# Design review: an antibody Fv against a Bacteroides pyogenes sigma factor

The target was the RNA polymerase ECF-type sigma factor from Bacteroides pyogenes.

Target sequence: MENEIELIKGCRAGSDSARKQLYTLYSQRMLAVCFRYTGDMDAAHDVLHDAFIKIFTNFSFRGDSSLTTWITRVMVTQSIDYLRREKKMSRLVVHEEQLPEVPDLPDMRERRSPKSN

Starting Fv, numbered sequentially along each chain: VH: QVQLQQPGAELVKPGASVKLSCKASGYTFTNYFMHWVKQRPGRGLEWIGRIAPAIDYTKYNEKFKSKATLTVDKPSSTAYMQLSSLTSEDSAVYYCARDDFDDPSGPYYWGQGTTLTVSS VL: QAVVTQESALTTSPGETVTLTCRSSTGAVGNFNMANWVQEKPDHLFTGLIGGVINRFPGVPARFSGSLIGDKAALTITGAQTEDEAIYFCALYTNALTVFGGGTKLTVL

A model of the two together, with the target as the first chain:
């Protein structure tokens, strides 16, 4: 309890030590949550990674639930968003000659450059 | 309390289609997978598939891809399974079952099942 | 397609410890197969027991526990009671699908 209070304070303040501790405490269980949705371990790791970036960028935990429940809710939301994108992409895949080429982009993982809606 | 309400029985003719319902209550319907499971005597349990209600994302057991269609009606918190081209092999008890939110564990809350009888 | 295998029947006595197993044709059962254990009592009454290999669902008696033993998932009943006489199914998550075993009929005499 006392350690959790300090962890939450550190995460709100943007402490790298607190962020690492939060990731260490939850990542394995949350990987399993993501994997249940994705069915693919590489995809589960990607969803987990993106979810934690979102958590660290905007740490919005308010204490209305347990920290575990809140983190799980973020993971489920991100996993559903992944499935939504996967479903949309499987319907929109066409032959290369039929679509304009997308310009080469920097590493998308660092910049989060969106494609079209 | 989480509840999954299914009709007790359905009687249908061979060659017809049927749409089995599963009305959920006591939780946020769109946050959980809903599973469908077939039970015949001596055949154990067969997993038919699952649906993520928020986005109508489905996965099916290959055996059932041409037989079953899973859908949801979000406003009524109701999951549906349509079975097509019914034969006597489709006579069984059909269950809906929901996952647990906090633990990626598989079907936890089960409906009482609908007994489907396909008979001339 | 994975085949999930369970003992067809086991007999135990009140107060005894009994272990049911769940094996996959595709290899050793691990944590990411997310073994799930379900009890069927005589009136087609299904109750979830264990999920995620080890996690007991709310309201499930503490005598039920889940584990990995060797290559298999296991359900152990420590101090079996006569009301535990039932059919027990395991389910494994593999290739984004859920696969049920054939079920174990547990008799408590």
């Amino acid at each position: 309890m006392e350690n959790e209070i300090e962890l939450i304070k550190g995460c709100r303040a943007g402490s790298d030590s607190a962020r690492k501790q939060l990731y260490t405490l939850y990542s394995q269980r949350m990987l399993a949550v993501c994997f249940r949705y994705t069915g693919d371990m590489d995809a589960a790791h990607d969803v987990l990674h993106d979810a934690f970036i979102k958590i660290f960028t905007n740490f919005s935990f308010r204490g209305d639930s347990s920290l575990t429940t809140w983190i799980t809710r973020v993971m489920v939301t991100q996993s559903i968003d992944y499935l939504r994108r996967e479903k949309k992409m499987s319907r929109l895949v066409v032959h290369e000659e039929q679509l304009p080429e997308v310009p080469d982009l920097p590493d998308m993982r660092e910049r989060r450059s969106p494609k079209s809606n | 309390q989480v509840q999954l309400q299914q009709p007790g029985a359905e009687l249908v003719k061979p060659g017809a289609s049927v749409k089995l319902s599963c009305k959920a209550s006591g939780y946020t319907f769109t946050n959980y997978f809903m599973h469908w499971v077939k039970q015949r005597p001596g055949r154990g349990l067969e997993w038919i598939g699952r649906i993520a209600p928020a986005i109508d994302y489905t996965k099916y057991n290959e055996k059932f891809k041409s037989k079953a269609t899973l859908t949801v009606d979000k406003p009524s918190s109701t999951a549906y399974m349509q079975l097509s081209s019914l034969t006597s092999e489709d006579s069984a008890v059909y269950y809906c079952a929901r996952d647990d939110f906090d633990d990626p564990s598989g079907p936890y809350y089960w409906g009482q099942g609908t007994t489907l009888t396909v008979s001339s | 397609q994975a085949v999930v295998t369970q003992e067809s029947a086991l007999t135990t006595s009140p107060g005894e410890t009994v272990t049911l197993t769940c094996r996959s044709s595709t290899g050793a059962v691990g944590n990411f197969n997310m073994a799930n254990w379900v009890q069927e009592k005589p009136d087609h009454l299904f109750t979830g027991l264990i999920g995620g290999v080890i996690n007991r669902f709310p309201g499930v008696p503490a005598r039920f526990s889940g584990s990995l033993i060797g290559d298999k998932a296991a359900l152990t009943i420590t101090g079996a009671q006569t009301e535990d006489e039932a059919i027990y199914f395991c389910a494994l998550y593999t290739n984004a699908l859920t696969v049920f075993g054939g079920g174990t009929k547990l008799t408590v005499l």

All structures here were computed models, and the binding outcomes drawn from them were predictions, not measurements.

## CDR-H3 and the light-chain contacts around target F35

Step 1 made heavy-chain D102L and P104D in CDR-H3, and predicted binding was essentially unchanged. Position 102 traded a backbone hydrogen bond to target R29 for packing against target T72. The proline had rested on target A32 and V33, whereas the aspartate only grazed the surface. Gains and losses may have offset each other, and the starting design remained the parent.

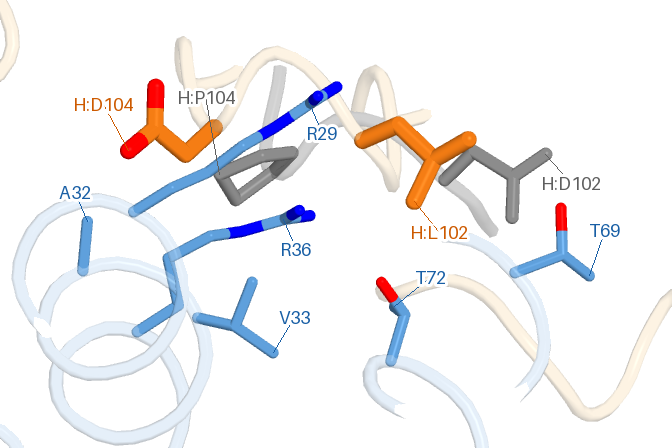
Heavy-chain D102L and P104D near target R29, A32, V33 and T72, with old side chains gray, new ones orange and target residues blue. The close-ups each come from a single predicted structure, whose polar contacts are dashed; the text follows the consensus of the predictions, so the two can differ.

Step 2 introduced light-chain M34F in CDR-L1 and Y93F in CDR-L3, which were predicted to strengthen binding greatly. Like the methionine, F34 lay against target A32, F35 and R36. F93 kept the tyrosine's packing on target F35, R36 and G39 but gave up its hydrogen bond to the R36 backbone. The pose shifted, and rigid, nonpolar rings plausibly fitted this helical surface better, though neither substitution was tested alone. This design became the parent.

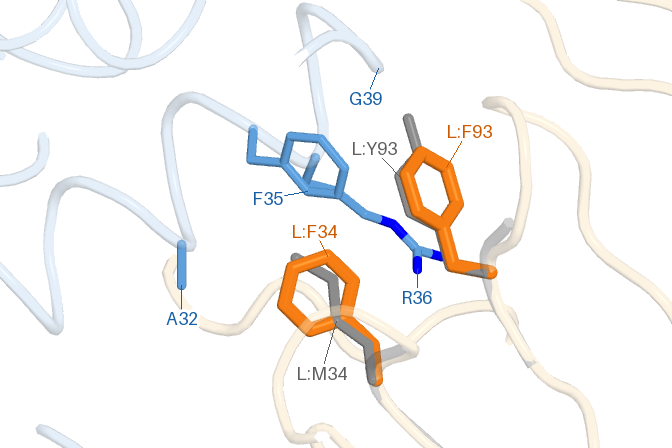
Light-chain M34F and Y93F beside target A32, F35, R36 and G39, with the old binder laid onto the new pose.

In step 3, heavy-chain D103T with light-chain F32W was computed to be unfavorable. Neither residue at 103 held a steady contact, and the CDR-L1 tryptophan covered the same hydrophobic patch as the phenylalanine: target L31, A32, F35 and M41. The binder moved, however, separating heavy-chain P104 from target A32 and R36 and breaking the hydrogen bond between the heavy-chain D56 backbone and target K87. The parent was kept.

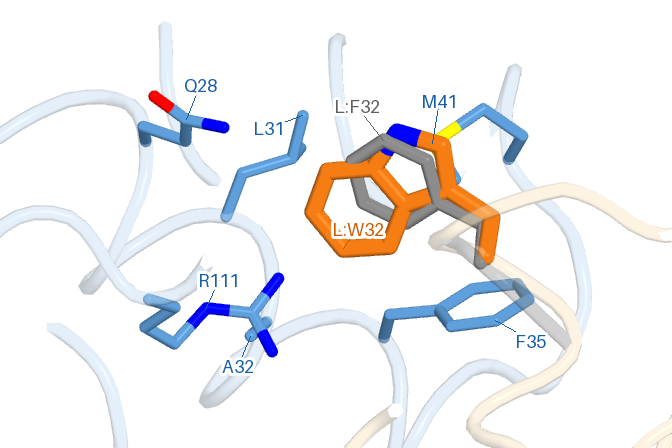
Light-chain F32W beside target L31, A32, F35 and M41, with the old binder laid onto the new pose.

Step 4 paired light-chain F32W with heavy-chain Y57W in CDR-H2 and was predicted to weaken binding. W57 leaned on target L83 as the tyrosine had, and W32 retained its hydrophobic neighbors. The pose shifted, but the contacts did not explain the decline. Neither substitution was retained.

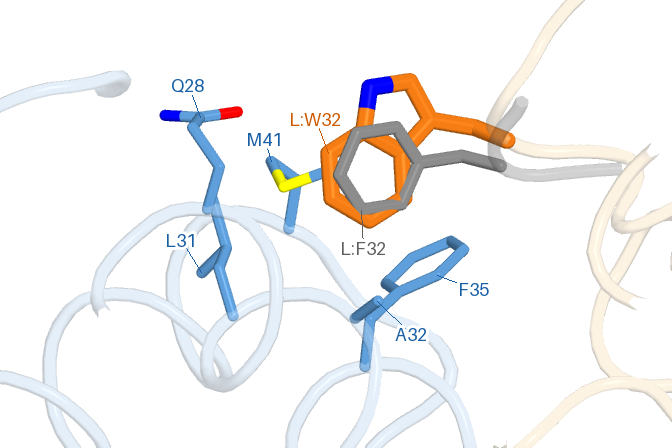
Light-chain F32W among target Q28, L31, A32, F35 and M41.

Heavy-chain D102E and light-chain R56N, in step 5, left predicted binding about the same. The parent's aspartate only brushed target T72, while the longer glutamate hydrogen-bonded to target T69 and, through its backbone, to target R29. Heavy-chain D103 also gained a salt bridge to that arginine. Light-chain position 56, in CDR-L2, had no stable contact either way. The new polar bonds may have only repaid the cost of shedding water, and the parent stood.

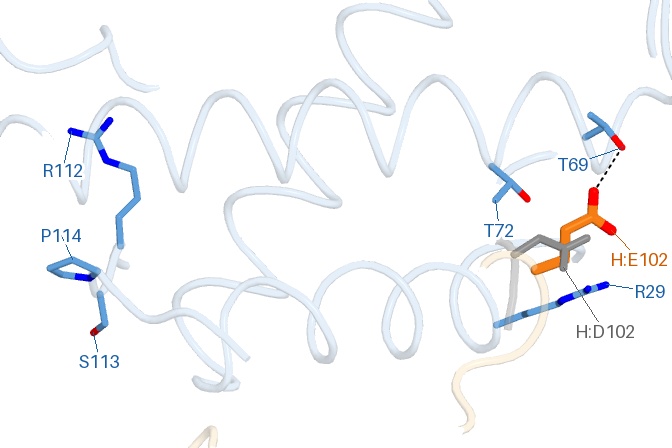
Heavy-chain D102E near target R29, T69 and T72.

Step 6 combined heavy-chain D100S with light-chain F32S and F93L, a set computed to be unfavorable. Heavy-chain position 100 gained a backbone hydrogen bond to target R36. The small, polar light-chain S32, however, scarcely reached target L31 and M41, and light-chain L93 met target F35 and M41 instead of F35, R36 and G39. CDR-H2 also lost its backbone bonds to target K87. Reduced aromatic coverage was a plausible cause, and the set was dropped.

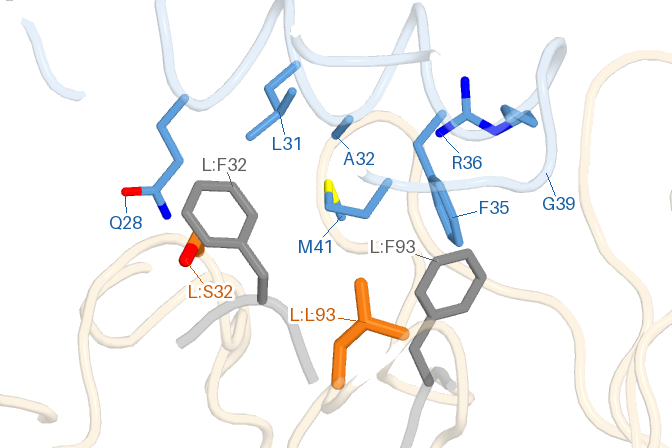
Light-chain F32S and F93L near target L31, F35, R36, G39 and M41.

Step 7 made heavy-chain D103W with light-chain F32G and F93W, and binding was predicted to weaken sharply. The variant could not be placed reliably on the target, so its contacts were unknown. Glycine removed the ring that had covered target L31, A32, F35 and M41, and the tryptophans may have been hard to accommodate, but these effects could not be separated. The parent was unchanged.

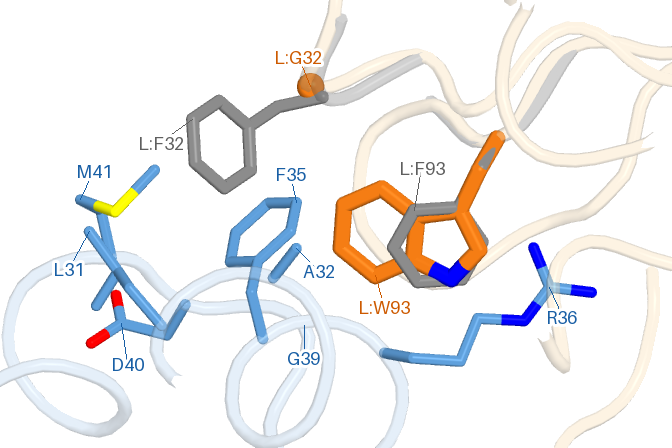
Light-chain F32G and F93W near target L31, F35, R36 and M41, with the variant laid onto the earlier design's pose.

## CDR-H2 and the edge of the light-chain patch

In step 8, heavy-chain I55L and D103M with light-chain R56K were computed to be unfavorable. L55 preserved the isoleucine's packing on target I80, L83 and R84 but lacked its backbone hydrogen bond to target K87. M103 gained only a glancing contact with target R36, and K56 made no lasting contact. Leucine's different branching may have displaced the CDR-H2 backbone, although this was not isolated. None was carried forward.

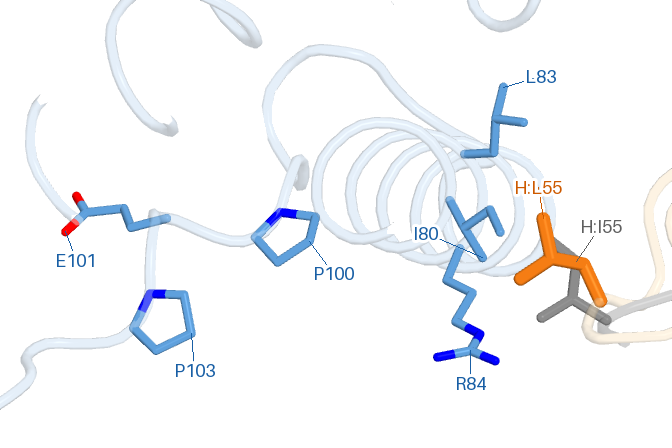
Heavy-chain I55L beside target I80, L83 and R84.

Step 9 joined light-chain F32W to light-chain N95D and was predicted to weaken binding. Position 95 in CDR-L3 had no steady contact before or after, and W32 again lay on target L31, A32, F35 and M41. The pose moved, but the contacts offered no clear cause. The pair was set aside.

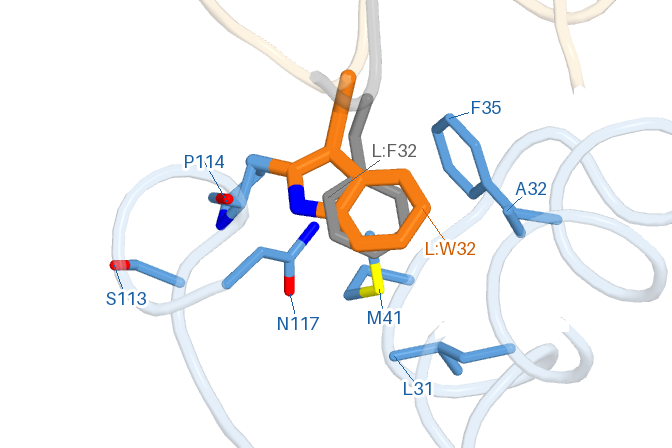
Light-chain F32W with target L31, A32, F35 and M41.

Step 10 brought together heavy-chain Y57W and S105G and light-chain N95D, with a neutral computed result. W57 kept the packing on target L83 and added a hydrogen bond to target E86, which the tyrosine had made in the starting design but not in this parent. G105 in CDR-H3 skimmed target R36, as the serine had. The parent stayed in place.

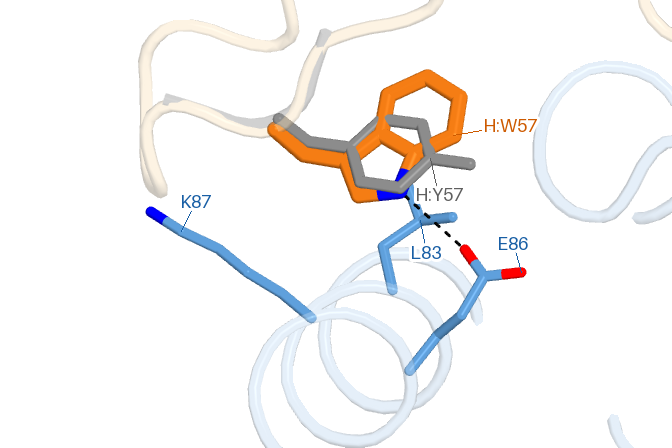
Heavy-chain Y57W beside target L83, E86 and K87.

Heavy-chain A52L, Y57W and S105G made up step 11 and were predicted to strengthen binding. The CDR-H2 alanine had made no stable contact, while leucine reached target Y37 and I80. W57 and G105 behaved as in step 10. That comparison suggested that leucine helped by filling a hydrophobic space between target helices, although the two variants also differed at light-chain 95. All three substitutions entered the parent.

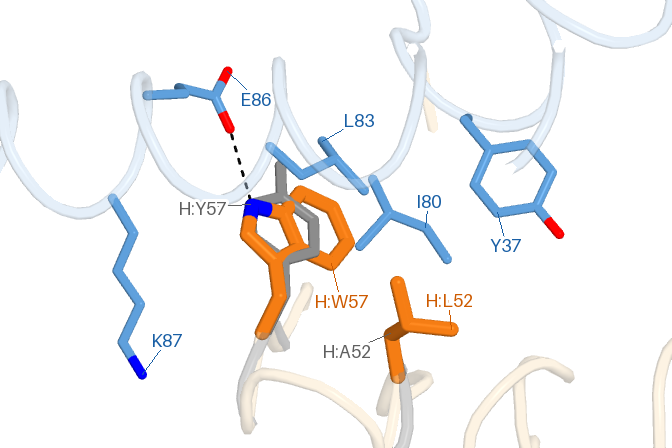
Heavy-chain A52L and Y57W near target Y37, I80, L83 and E86.

## The loops surrounding target R36

Step 12 made heavy-chain F101P and D102S, which were computed to be favorable. F101 had packed on target T72 and V76, with a backbone hydrogen bond to target R36. Proline gave up those contacts and settled against target R36 and Y37. Position 102 remained peripheral, with serine lightly meeting target V33, Y37, T72 and V76, while heavy-chain P104 gained packing on target V33. Proline's restricted backbone may have steadied a better-fitting loop, but the gain belonged to the pair. Both were carried forward.

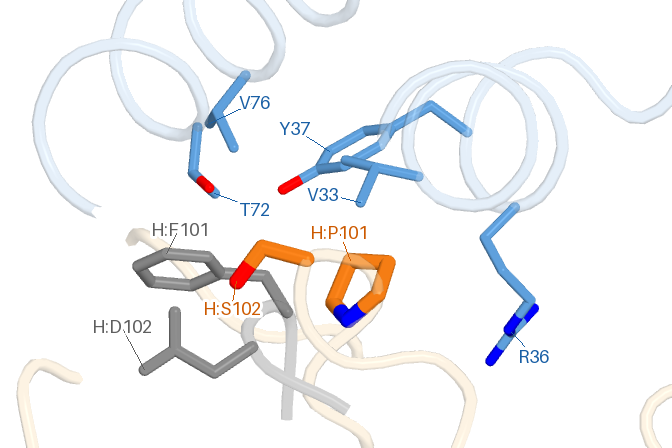
Heavy-chain F101P and D102S near target V33, R36, Y37, T72 and V76.

In step 13, heavy-chain Y108R and light-chain F32R were predicted to weaken binding. Position 108 in CDR-H3 lost its faint contact with target R36. Light-chain R32 exchanged the hydrophobic patch for a salt bridge to target D42. In the shifted pose, heavy-chain R50 hydrogen-bonded to the target backbone at R36 and Y37, but heavy-chain I55 and P104 lost some packing. The polar gains apparently did not replace the nonpolar losses, and the parent was retained.

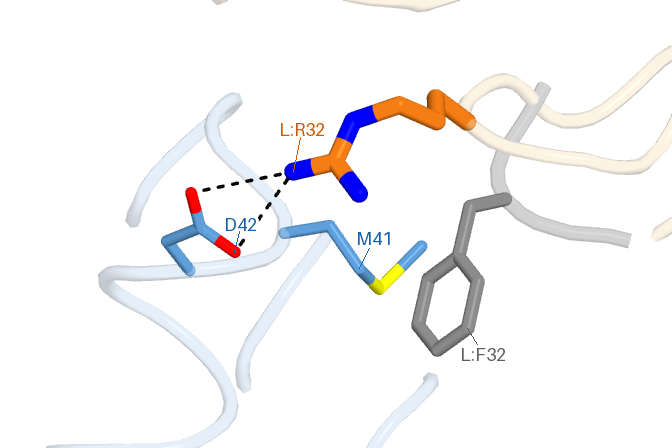
Light-chain F32R near target M41 and D42, with the old binder laid onto the new pose.

Step 14, heavy-chain H35N with P104Q, was computed to be unfavorable. Position 35 in CDR-H1 had no steady contact in either form. Glutamine kept none of the proline's packing on target A32, V33 and R36, though heavy-chain D103 gained a salt bridge to target R29. The lost packing may have mattered, but replacing this proline had been tolerated in step 1, and an indirect effect of H35N remained possible. Both were discarded.

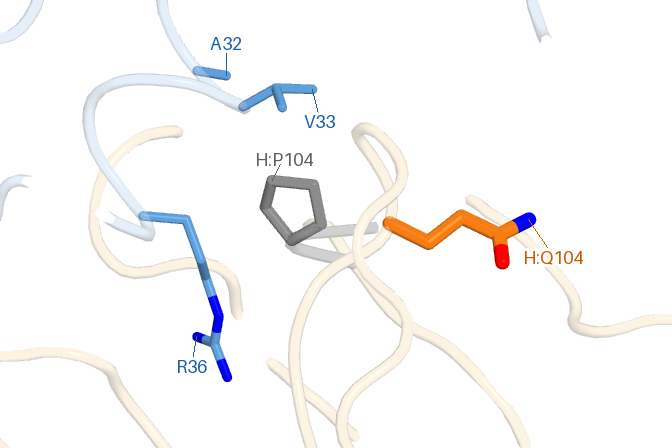
Heavy-chain P104Q beside target A32, V33 and R36.

With light-chain F34I and F93I in step 15, binding was predicted to weaken greatly. The rings had together covered target A32, F35, R36 and G39, whereas I34 only grazed target F35 and I93 held no contact. Light-chain F32 also came away from target F35, and heavy-chain I55 from target I80. Hydrophobicity alone seemed insufficient, since the shorter, branched isoleucine lacks a ring's reach and flat face. The parent kept its phenylalanines.

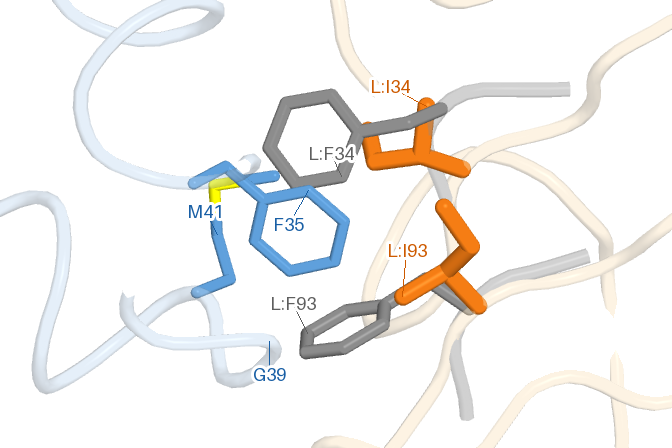
Light-chain F34I and F93I near target F35, G39 and M41, with the old binder laid onto the new pose.

Step 16 combined heavy-chain S102L and D103T with light-chain F32W and made no appreciable difference to predicted binding. L102 packed on target T72, which serine had only brushed. T103 remained unengaged, and W32 occupied the usual hydrophobic patch. Heavy-chain P101 lost its packing on target Y37, as did P104 on target V33 and R36, perhaps canceling any gain. These substitutions were not adopted.

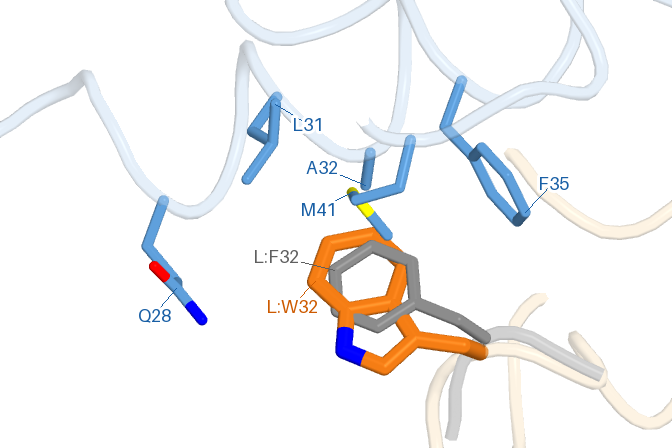
Light-chain F32W alongside target Q28, L31, A32, F35 and M41.

## The whole interface

The best design came from step 12 and was predicted to bind far more strongly than the start, with a confidently modeled interface. It carried heavy-chain A52L, Y57W, F101P, D102S and S105G, and light-chain M34F and Y93F.

Final Fv: VH: QVQLQQPGAELVKPGASVKLSCKASGYTFTNYFMHWVKQRPGRGLEWIGRILPAIDWTKYNEKFKSKATLTVDKPSSTAYMQLSSLTSEDSAVYYCARDDPSDPGGPYYWGQGTTLTVSS VL: QAVVTQESALTTSPGETVTLTCRSSTGAVGNFNFANWVQEKPDHLFTGLIGGVINRFPGVPARFSGSLIGDKAALTITGAQTEDEAIYFCALFTNALTVFGGGTKLTVL

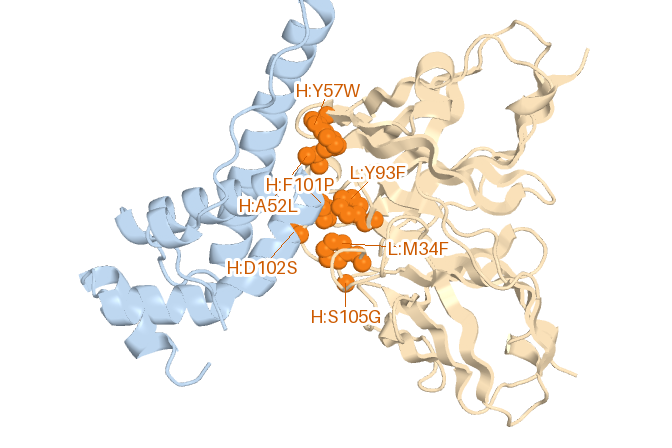
The final complex, with the target pale blue, the binder pale orange and side chains that differ from the start as orange spheres.

The predictions favored phenylalanines at light-chain 32, 34 and 93, surrounding target F35. In heavy-chain CDR-H2, they favored L52 against target Y37 and I80, with I55 on target I80, L83 and R84 and its backbone bonded to target K87. Either tyrosine or tryptophan at heavy-chain 57 covered target L83. In CDR-H3, the preferred arrangement placed compact prolines at 101 and 104 against the target helix bearing R36, with serine at 102. Heavy-chain F33 on target Y37 and the salt bridge from heavy-chain D99 to target R36 were present in both the starting and final designs, but neither position was varied.

The predictions disfavored combinations that replaced the light-chain rings with small, charged or aliphatic residues, and no variant with tryptophan at light-chain 32 improved on its parent. Added hydrogen bonds and salt bridges brought no consistent computed benefit, particularly when they came at the expense of close nonpolar packing.